The target was a Cognatishimia protein annotated as "polyketide cyclase / dehydrase and lipid transport".

Target sequence: MEFTAKDDLDVPIEAAFDLLSDYDVIERMAMRRGVEVQRHNPEKPIGLGTSWDVEFEWRGKDVPMQAQIIKYERPDVLEIEAIMPGMDVVVHFELVALSKKRTRMHFHATSTAKTLPMRLLLQSLKLARSSIDRKIKERVSMQCRNLEERYAQAA

Starting nanobody, numbered sequentially: EVQLVESGGGLVQPGGSLRLSCAASRFTLSDYFTYWVRQAPGKGLEWVSEIQPNDGYIKYPDSVKGRFTISRDNAKNTLYLQMNSLRPEDTAVYYCAAQPIRRLRSSPGGPTSYRGQGTLVTVSS

A model of the two together, with the target as the first chain:
């Protein structure tokens, strides 16, 4: 099952990529929300192969997840693979410079169910496709706003 | 079990050269992100070079770029670090390490990487 969205942001492409991939900040934000996050090999800079063990709560259950950057092509492409029980998700960000000060973000996610319960979950999401697409568009727009705010504060 | 064994450390004068070797057993280095880290006395680990799996793309931090060269001999399953124009601040224990590609498909709680015992490099007059 695939999900796509795009939005624009008033941030130069290199800065947008660096803010989008600033996992030191992202990890701290997750920990404040009670998400357990552990980065592997923290001596290495963020880039291709960076990986994490993550545990979050969903519907009263602790869900283990492992995440890894599988494409890291600054300033254009960031791709992350996430593996959790019965489901794999690949998240792809592609940035396109619209000008020296403005960037377009393309978001693409692919979910692959590996168990019957997860296949049934994806089928139910297909029935609610328009609602899910709207939520994803909102989240991508909120991400773009967050990057703009962080860029303005760093300036 | 999986082992990484570094060799080639020693005492060298400033401006000198040294080549480190890292022999791997029980896994194929080219399937992994393979890299060198160093630990100077009283300091934390500092990443100094990496070869990515598959296409072998190579990365260096600015502190060693132009002076250090990482390489891998797939037939010998061995990682190398050629260090030239050595400086006293390069003095450290050097470790080779390997991070699995697609480790996310292995059992939870398994090792996130493999690292050898280290080899000491001393750069001094």
């Amino acid at each position: 099952m695939e999900f796509t969205a795009k939005d624009d942001l008033d941030v130069p492409i290199e800065a947008a990529f660096d803010l989008l991939s600033d996992y030191d900040v992202i990890e701290r934000m997750a920990m404040r929300r009670g998400v357990e996050v552990q980065r592997h090999n923290p001596e290495k800079p963020i880039g291709l192969g960076t990986s994490w063990d993550v545990e979050f709560e969903w519907r009263g259950k602790d869900v283990p997840m492992q995440a890894q950057i599988i494409k890291y092509e600054r300033p254009d492409v960031l791709e992350i693979e996430a593996i959790m029980p019965g489901m794999d998700v690949v998240v792809h960000f592609e940035l396109v410079a619209l000008s020296k000060k403005r960037t377009r973000m393309h978001f693409h996610a692919t979910s692959t169910a590996k168990t019957l319960p997860m296949r049934l979950l994806l089928q139910s999401l297909k029935l609610a496709r328009s609602s899910i697409d709207r939520k994803i568009k909102e989240r991508v727009s909120m991400q773009c706003r967050n990057l703009e705010e962080r860029y303005a504060q760093a300036a | 079990e999986v082992q990484l064994v570094e060799s080639g450390g020693g005492l060298v004068q400033p401006g000198g050269s040294l080549r480190l070797s890292c022999a791997a057993s029980r896994f194929t280095l080219s399937d992994y992100f393979t890299y060198w880290v160093r630990q100077a006395p009283g300091k934390g680990l500092e990443w100094v070079s990496e070869i990515q799996p598959n296409d072998g793309y190579i990365k260096y931090p600015d502190s060693v770029k132009g002076r250090f060269t990482i390489s891998r001999d797939n037939a010998k399953n061995t990682l190398y670090l050629q260090m030239n124009s050595l400086r006293p601040e390069d003095t450290a224990v050097y470790y080779c390490a390997a991070q699995p590609i697609r480790r996310l498909r292995s059992s939870p709680g398994g090792p996130t990487s493999y690292r050898g015992q280290g080899t000491l490099v001393t750069v001094s007059s």

All structures were computer models, and every effect on binding was predicted from their interfaces rather than measured.

The first mutant, p.Gly56Lys in the nanobody's CDR2, scored below the starting design, which remained the parent. Gly56 had no steady target contact, and the mutant could not be placed reliably, so contacts did not explain the loss.

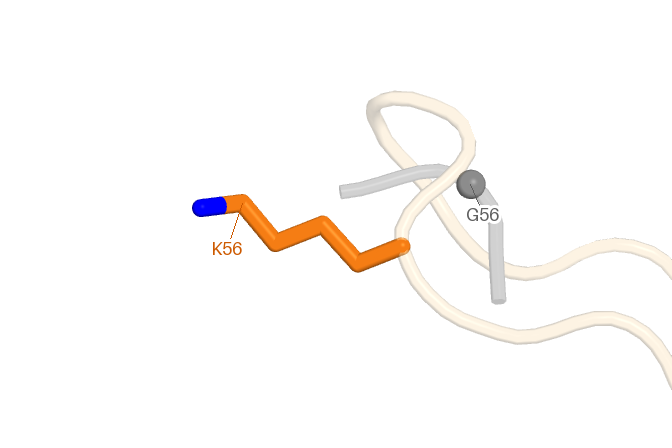
The p.Gly56Lys swap is overlaid on the parent's pose, with the old residue gray and the new orange; target residues, blue in other close-ups, are too distant to appear. Here and below, any dashes link polar atoms that lie close in one sampled model; only those that persist from model to model count as bonds in the text.

In CDR3, p.Arg103His/p.Thr112Arg was predicted to weaken binding greatly. Both original residues had rested against target His40, and Arg103 had hydrogen-bonded to target His40 and Ser51. A shorter histidine might not have reached these partners, but the mutant's pose was uncertain and neither swap was isolated.

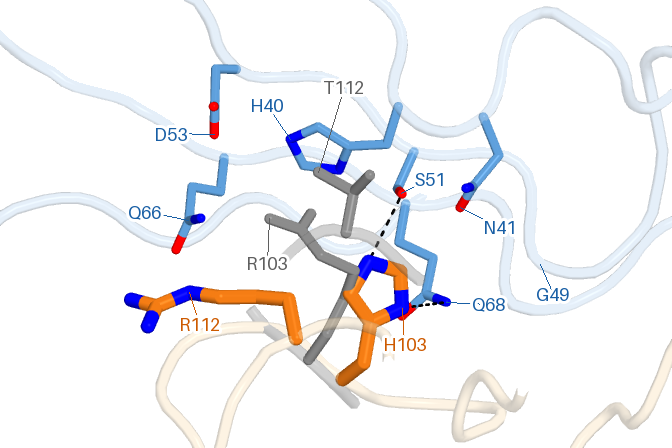
The p.Arg103His/p.Thr112Arg swaps are shown with target His40, Asn41, Ser51 and Asp53.

Predicted affinity decreased with p.Tyr57Ser/p.Pro100Gln/p.Ser106Gly/p.Thr112Phe, spanning CDR2 and CDR3. In the parent, Tyr57 and Ser106 had no stable partners, Pro100 grazed target Gln68, and Thr112 lay against target His40. No dependable pose emerged to show which swap mattered.

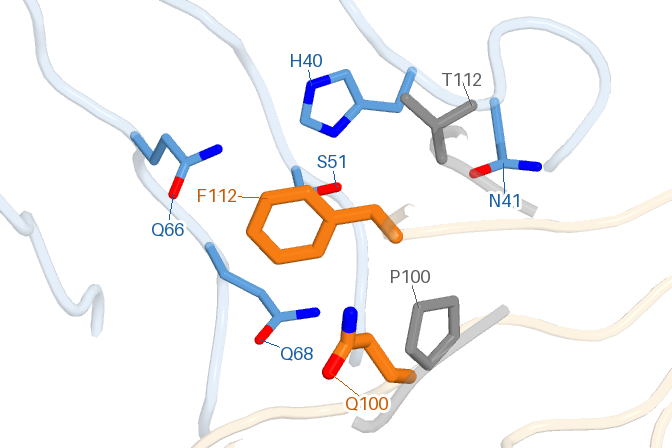
The p.Pro100Gln/p.Thr112Phe swaps appear with target His40, Gln66 and Gln68.

The mutant p.Phe33Asn/p.Pro100Arg/p.Arg102Gly/p.Thr112Arg was predicted to strengthen binding and became the parent. In CDR1, Phe33's packing against target Leu48 and Gly49 gave way to Asn33's glancing contacts with target Lys44 and Leu48. In CDR3, positions 100 and 102 went from brushing target Gln68 to making backbone hydrogen bonds with it, while Ile101 between them settled against target Leu48 and Ile70.

Arg112 lacked threonine's contact with target His40, and binder Tyr35 and Ser113 lost hydrogen bonds to target Asn41. Better seating of CDR3, perhaps helped by glycine's flexibility, may have outweighed these losses, although no single swap could be credited.

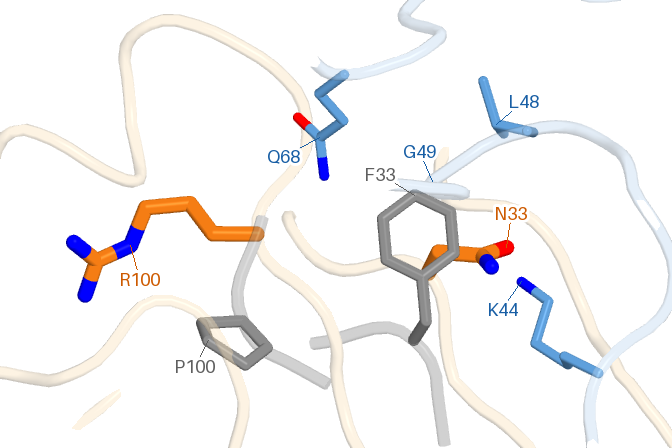
The p.Phe33Asn/p.Pro100Arg swaps are shown with target Lys44, Leu48, Gly49 and Gln68.

The CDR3 combination p.Gln99Tyr/p.Ile101His/p.Gly102Lys/p.Arg112Leu scored far below this parent. Gln99 had hydrogen-bonded to target Lys44 and the backbone of target Gly49, while Ile101 and Gly102 held the contacts just gained. Larger residues may have crowded this stretch, but the modelled complex was too uncertain to tell.

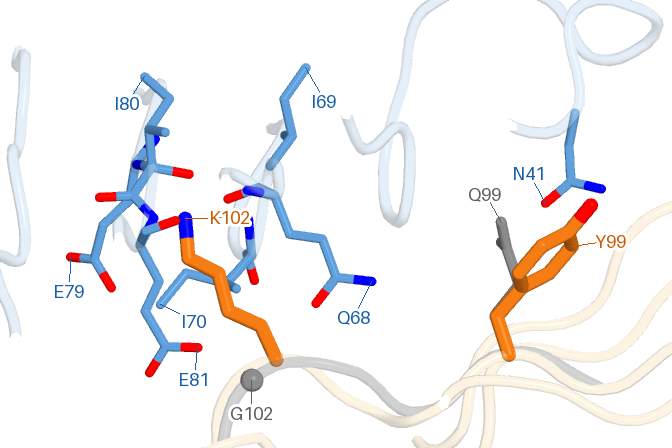
The p.Gln99Tyr/p.Gly102Lys swaps are overlaid on the parent's pose beside target Asn41, Gln68, Ile70 and Glu81.

On its own, p.Ile101Tyr was computed to be highly unfavorable. Isoleucine had offered an aliphatic partner to target Leu48 and Ile70. The mutant had no reliable pose, suggesting that this hydrophobic patch poorly accommodated a large ring with a polar tip.

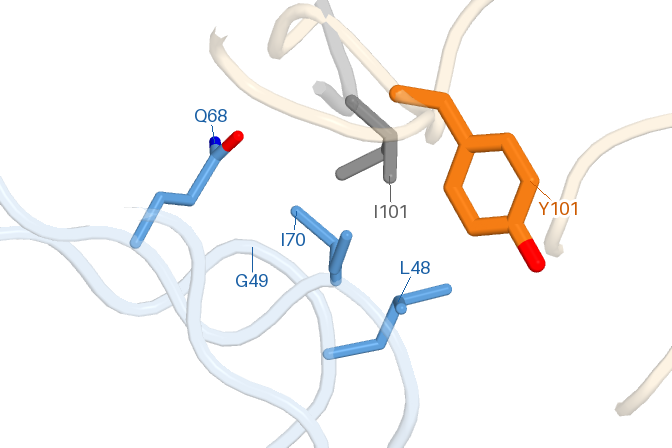
The p.Ile101Tyr swap is overlaid on the parent's pose beside target Leu48 and Ile70.

With p.Asn33Phe/p.Arg100Gln/p.Gly102Arg/p.Arg112Phe, predicted affinity decreased sharply. The mutant restored the starting residues at 33 and 102 and replaced both residues whose backbones bonded to target Gln68. This may have unseated CDR3, although the new contacts could not be established.

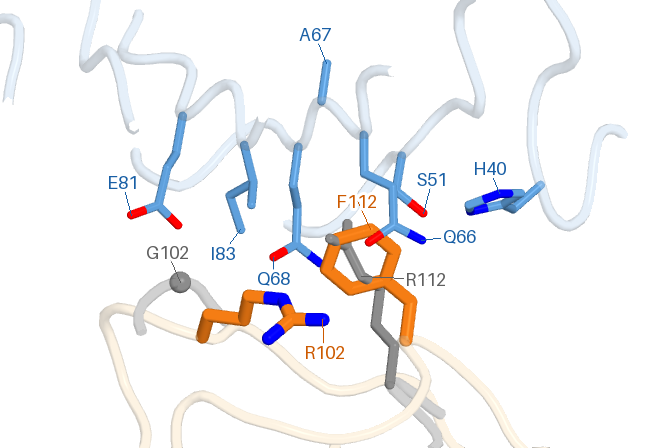
The p.Gly102Arg/p.Arg112Phe swaps appear with target His40, Gln68, Glu81 and Ile83.

The CDR1 swap p.Tyr35Lys was predicted to diminish binding severely. Tyrosine had lain against target Lys44. No trustworthy pose resulted, plausibly because the swap removed an aromatic surface and brought two positive charges together.

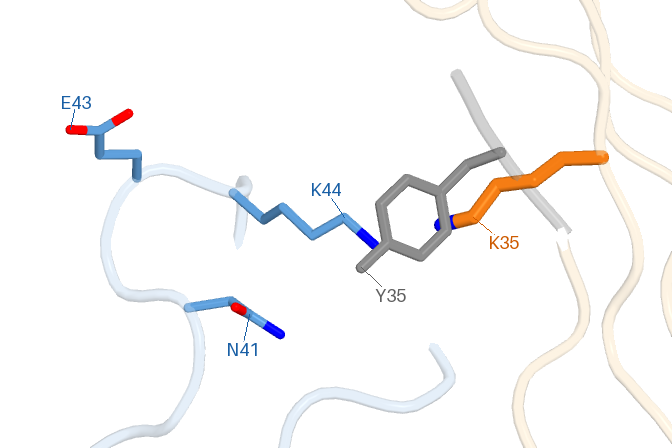
The p.Tyr35Lys swap is shown with target Asn41, Glu43 and Lys44.

The pair p.Gly56Lys/p.Arg103His scored above the parent and was carried forward. Lys56 formed a salt bridge with target Glu73, where glycine had no partner. Arg103 by now only grazed target Glu81, whereas His103 made a backbone hydrogen bond to it. Binder Leu104 gained packing against that glutamate, and binder Arg105 gained hydrogen bonds to the backbones of target Met84 and Met87. Both swaps had appeared in lower-scoring mutants, Lys56 by itself, so their value probably depended on the surrounding sequence.

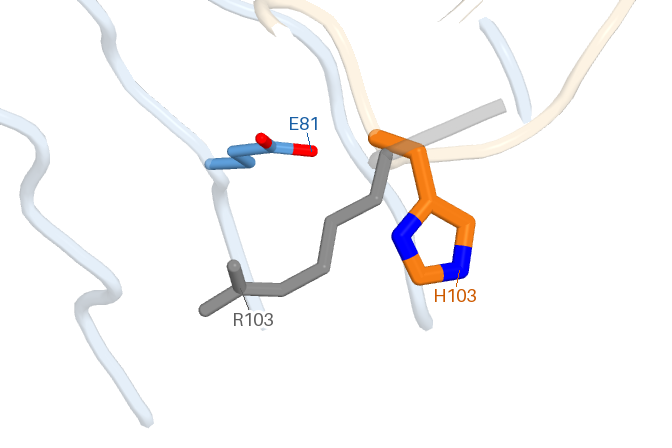
The p.Arg103His swap is shown with target Glu81.

A large decrease in predicted affinity followed p.Asp55Gly/p.Tyr57Ser/p.Gly102Arg/p.Arg112Phe. The CDR2 swaps removed only a faint contact with target Glu73. Arg102 kept the backbone bond to target Gln68, adding a salt bridge to target Glu81 and packing against target Ile83. Phe112 lay against target His40, Gln66 and Gln68 but lacked the hydrogen bond that Arg112 had by then formed with Gln66.

Although binder Tyr35 gained hydrogen bonds, His103 lost its bond to target Glu81, and Leu104 lost packing against target Ala67 and Gln68. The added contacts apparently did not repay the disturbance to CDR3.

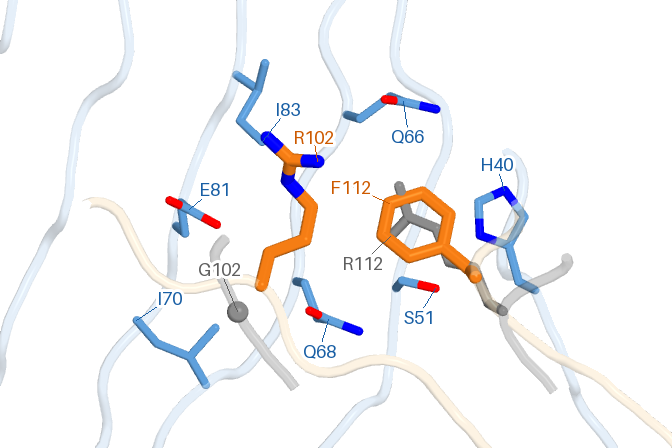
The p.Gly102Arg/p.Arg112Phe swaps are shown with target His40, Gln66, Gln68, Glu81 and Ile83.

The mutant p.Tyr35Phe/p.Glu50Ala was predicted to weaken binding greatly. Both original residues had engaged target Lys44, Tyr35 by packing and Glu50, in CDR2, by a salt bridge. Since phenylalanine kept the ring, the lost charge was the likelier cause, though no credible pose confirmed it.

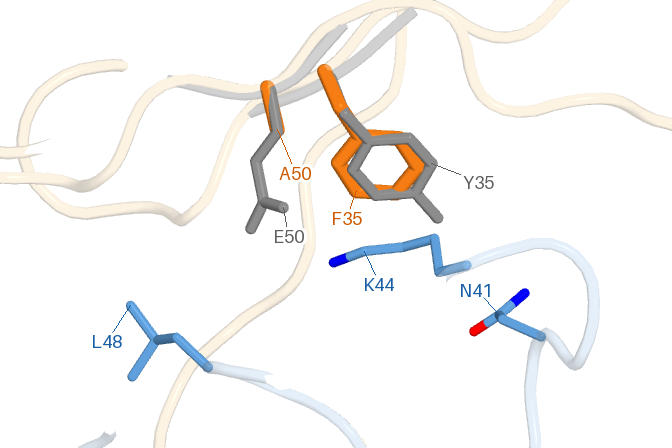
The p.Tyr35Phe/p.Glu50Ala swaps are overlaid on the parent's pose beside target Asn41, Lys44 and Leu48.

In CDR3, p.His103Arg/p.Arg112Phe was computed to be unfavorable. Arg103 retained the backbone bond to target Glu81 and added a salt bridge to target Asp88, but approached the like charge of target Lys114. Phe112 only skimmed target His40 and Asn41, losing arginine's packing and hydrogen bond. Binder Leu104 and Arg105 also shed contacts, so the cost may have been spread along the loop.

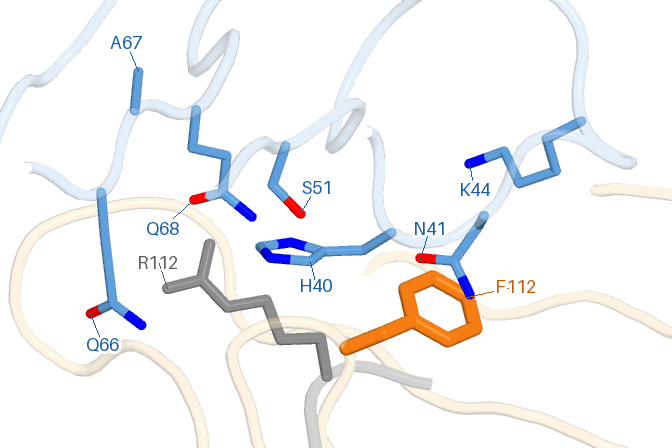
The p.Arg112Phe swap appears with target His40, Asn41 and Gln66.

Near the end of CDR3, p.Ser113Lys scored far below the parent. Lysine preserved the hydrogen bond to target Asn41, and binder Tyr57 gained packing against target Glu73. However, binder Arg105 lost packing against target Ile83, Asp88 and Lys114, suggesting an indirect effect on the loop's position.

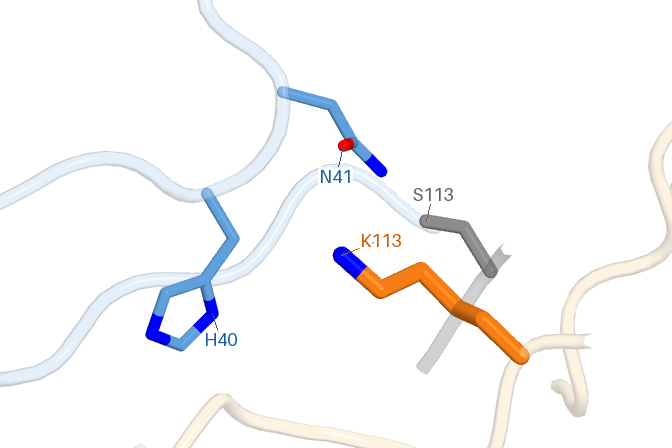
The p.Ser113Lys swap is shown with target His40 and Asn41.

At the same position, p.Ser113Gly was predicted to boost binding, and this mutant became the parent. Glycine gave up the hydrogen bond to target Asn41, but the backbone of binder Arg112 took over that partner, and binder Pro111 gained packing against target Gln66. Removing the side chain may have let its neighbors fit more closely.

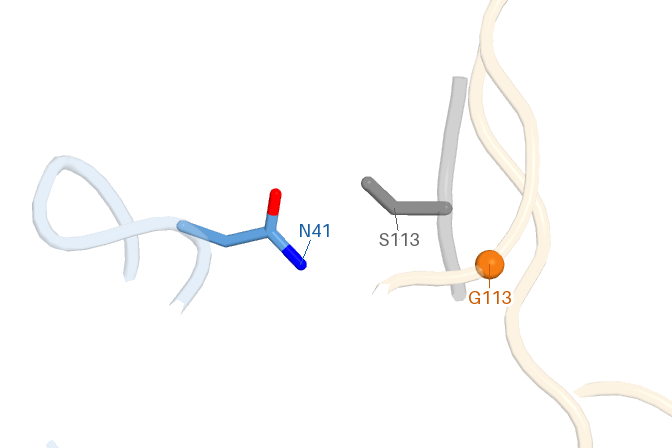
The p.Ser113Gly swap is shown with target Asn41.

Predicted affinity decreased steeply with p.Tyr35Val/p.Gln99Tyr/p.Ile101Leu/p.Leu104Val. Tyr35 and Gln99 had engaged target Lys44, Ile101 had covered the hydrophobic patch, and Leu104 had nestled among target Ala67, Gln68, Glu81 and Ile83. With so much altered and the pose unresolved, no swap could be singled out.

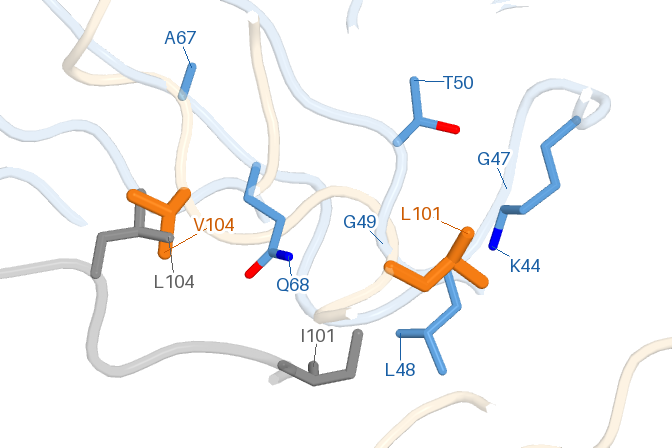
The p.Ile101Leu/p.Leu104Val swaps are overlaid on the parent's pose beside target Leu48, Ala67 and Gln68.

The pair p.Glu50Gln/p.Ile101Val was computed to be strongly unfavorable. Valine, branched near the backbone like isoleucine, still met target Leu48 and Ile70. Neutral Gln50, however, made only slight contact with target Lys44 in place of the salt bridge.

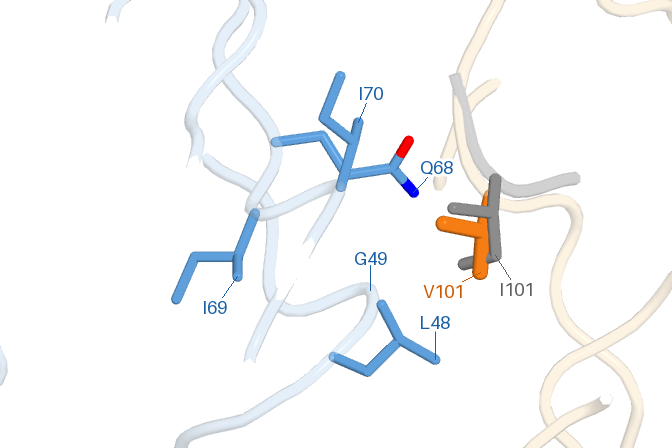
The p.Ile101Val swap appears with target Leu48 and Ile70.

Alone, p.Glu50Gln also scored far below the parent. The salt bridge to target Lys44 vanished again. Binder Leu104 gained contact with target Gln66, but Pro111 lost packing against target Ser51 and Arg112 its backbone bond to target Asn41. Because glutamine nearly matches glutamate in size, the result pointed to charge as the important property. It also left the separate effect of Val101 unknown.

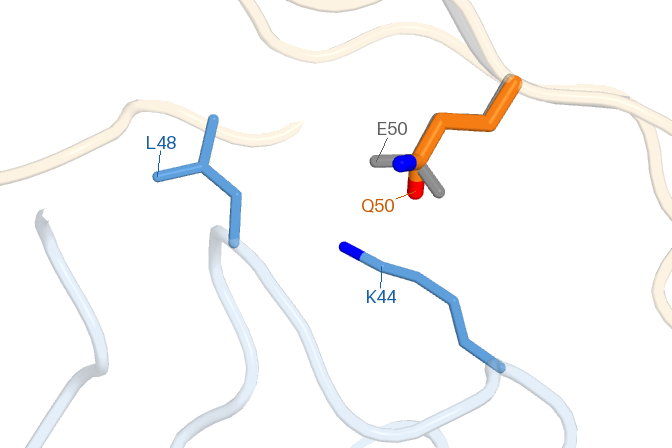
The p.Glu50Gln swap is shown with target Lys44 and Leu48.

The swap p.Ile101Met was predicted to diminish binding greatly. Methionine is hydrophobic but longer and more flexible than isoleucine, and the mutant found no convincing pose. As with tyrosine, this suggested that shape mattered against target Leu48 and Ile70.

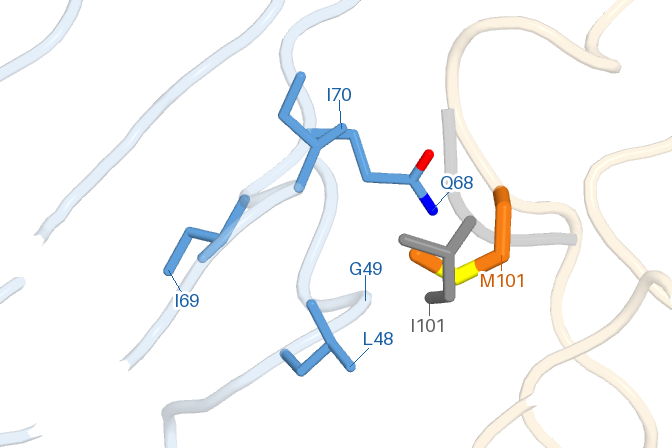
The p.Ile101Met swap is shown with target Leu48, Gln68 and Ile70.

The best design overall carried p.Phe33Asn/p.Gly56Lys/p.Pro100Arg/p.Arg102Gly/p.Arg103His/p.Thr112Arg/p.Ser113Gly. It scored far above the starting nanobody, and its interface was modelled with confidence.

Final sequence: EVQLVESGGGLVQPGGSLRLSCAASRFTLSDYNTYWVRQAPGKGLEWVSEIQPNDKYIKYPDSVKGRFTISRDNAKNTLYLQMNSLRPEDTAVYYCAAQRIGHLRSSPGGPRGYRGQGTLVTVSS

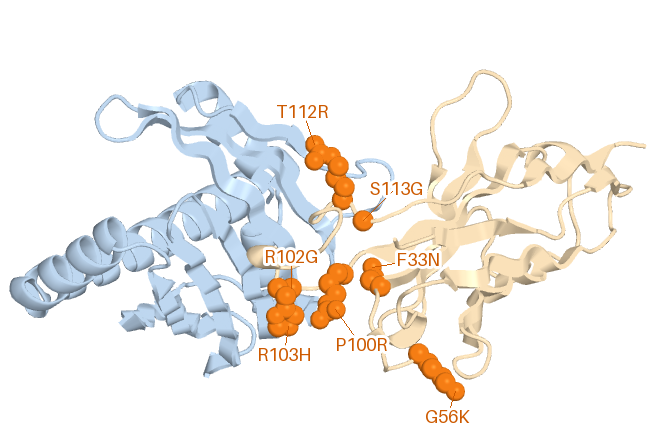
The final complex is shown with the target pale blue, the binder pale orange and the changed side chains as orange spheres.

The predictions favored a binder that surrounded target Lys44 with a negative charge at position 50, aromatic rings at 35 and 47, and a hydrogen-bonding glutamine at 99. Framework Val37, Leu45 and Trp47 rested against target Glu43, although none was varied.

In CDR3, they favored branched, hydrophobic Ile101 against target Leu48 and Ile70, with backbone hydrogen bonds from positions 100 and 102 to target Gln68 and from 103 and 104 to target Glu81. Gly102, His103 and Gly113 appeared to suit this arrangement, and Leu104 and Pro111 supplied packing. Binder Arg105 and Arg112 formed salt bridges with target Asp88 and Asp53, respectively.

The predictions disfavored neutralizing binder position 50, lysine at 35 or 113, and tyrosine or methionine at 101. Every mutant containing Phe112 also scored lower, though that swap was never isolated. Even a new salt bridge brought no predicted gain when it came with losses among CDR3's existing contacts.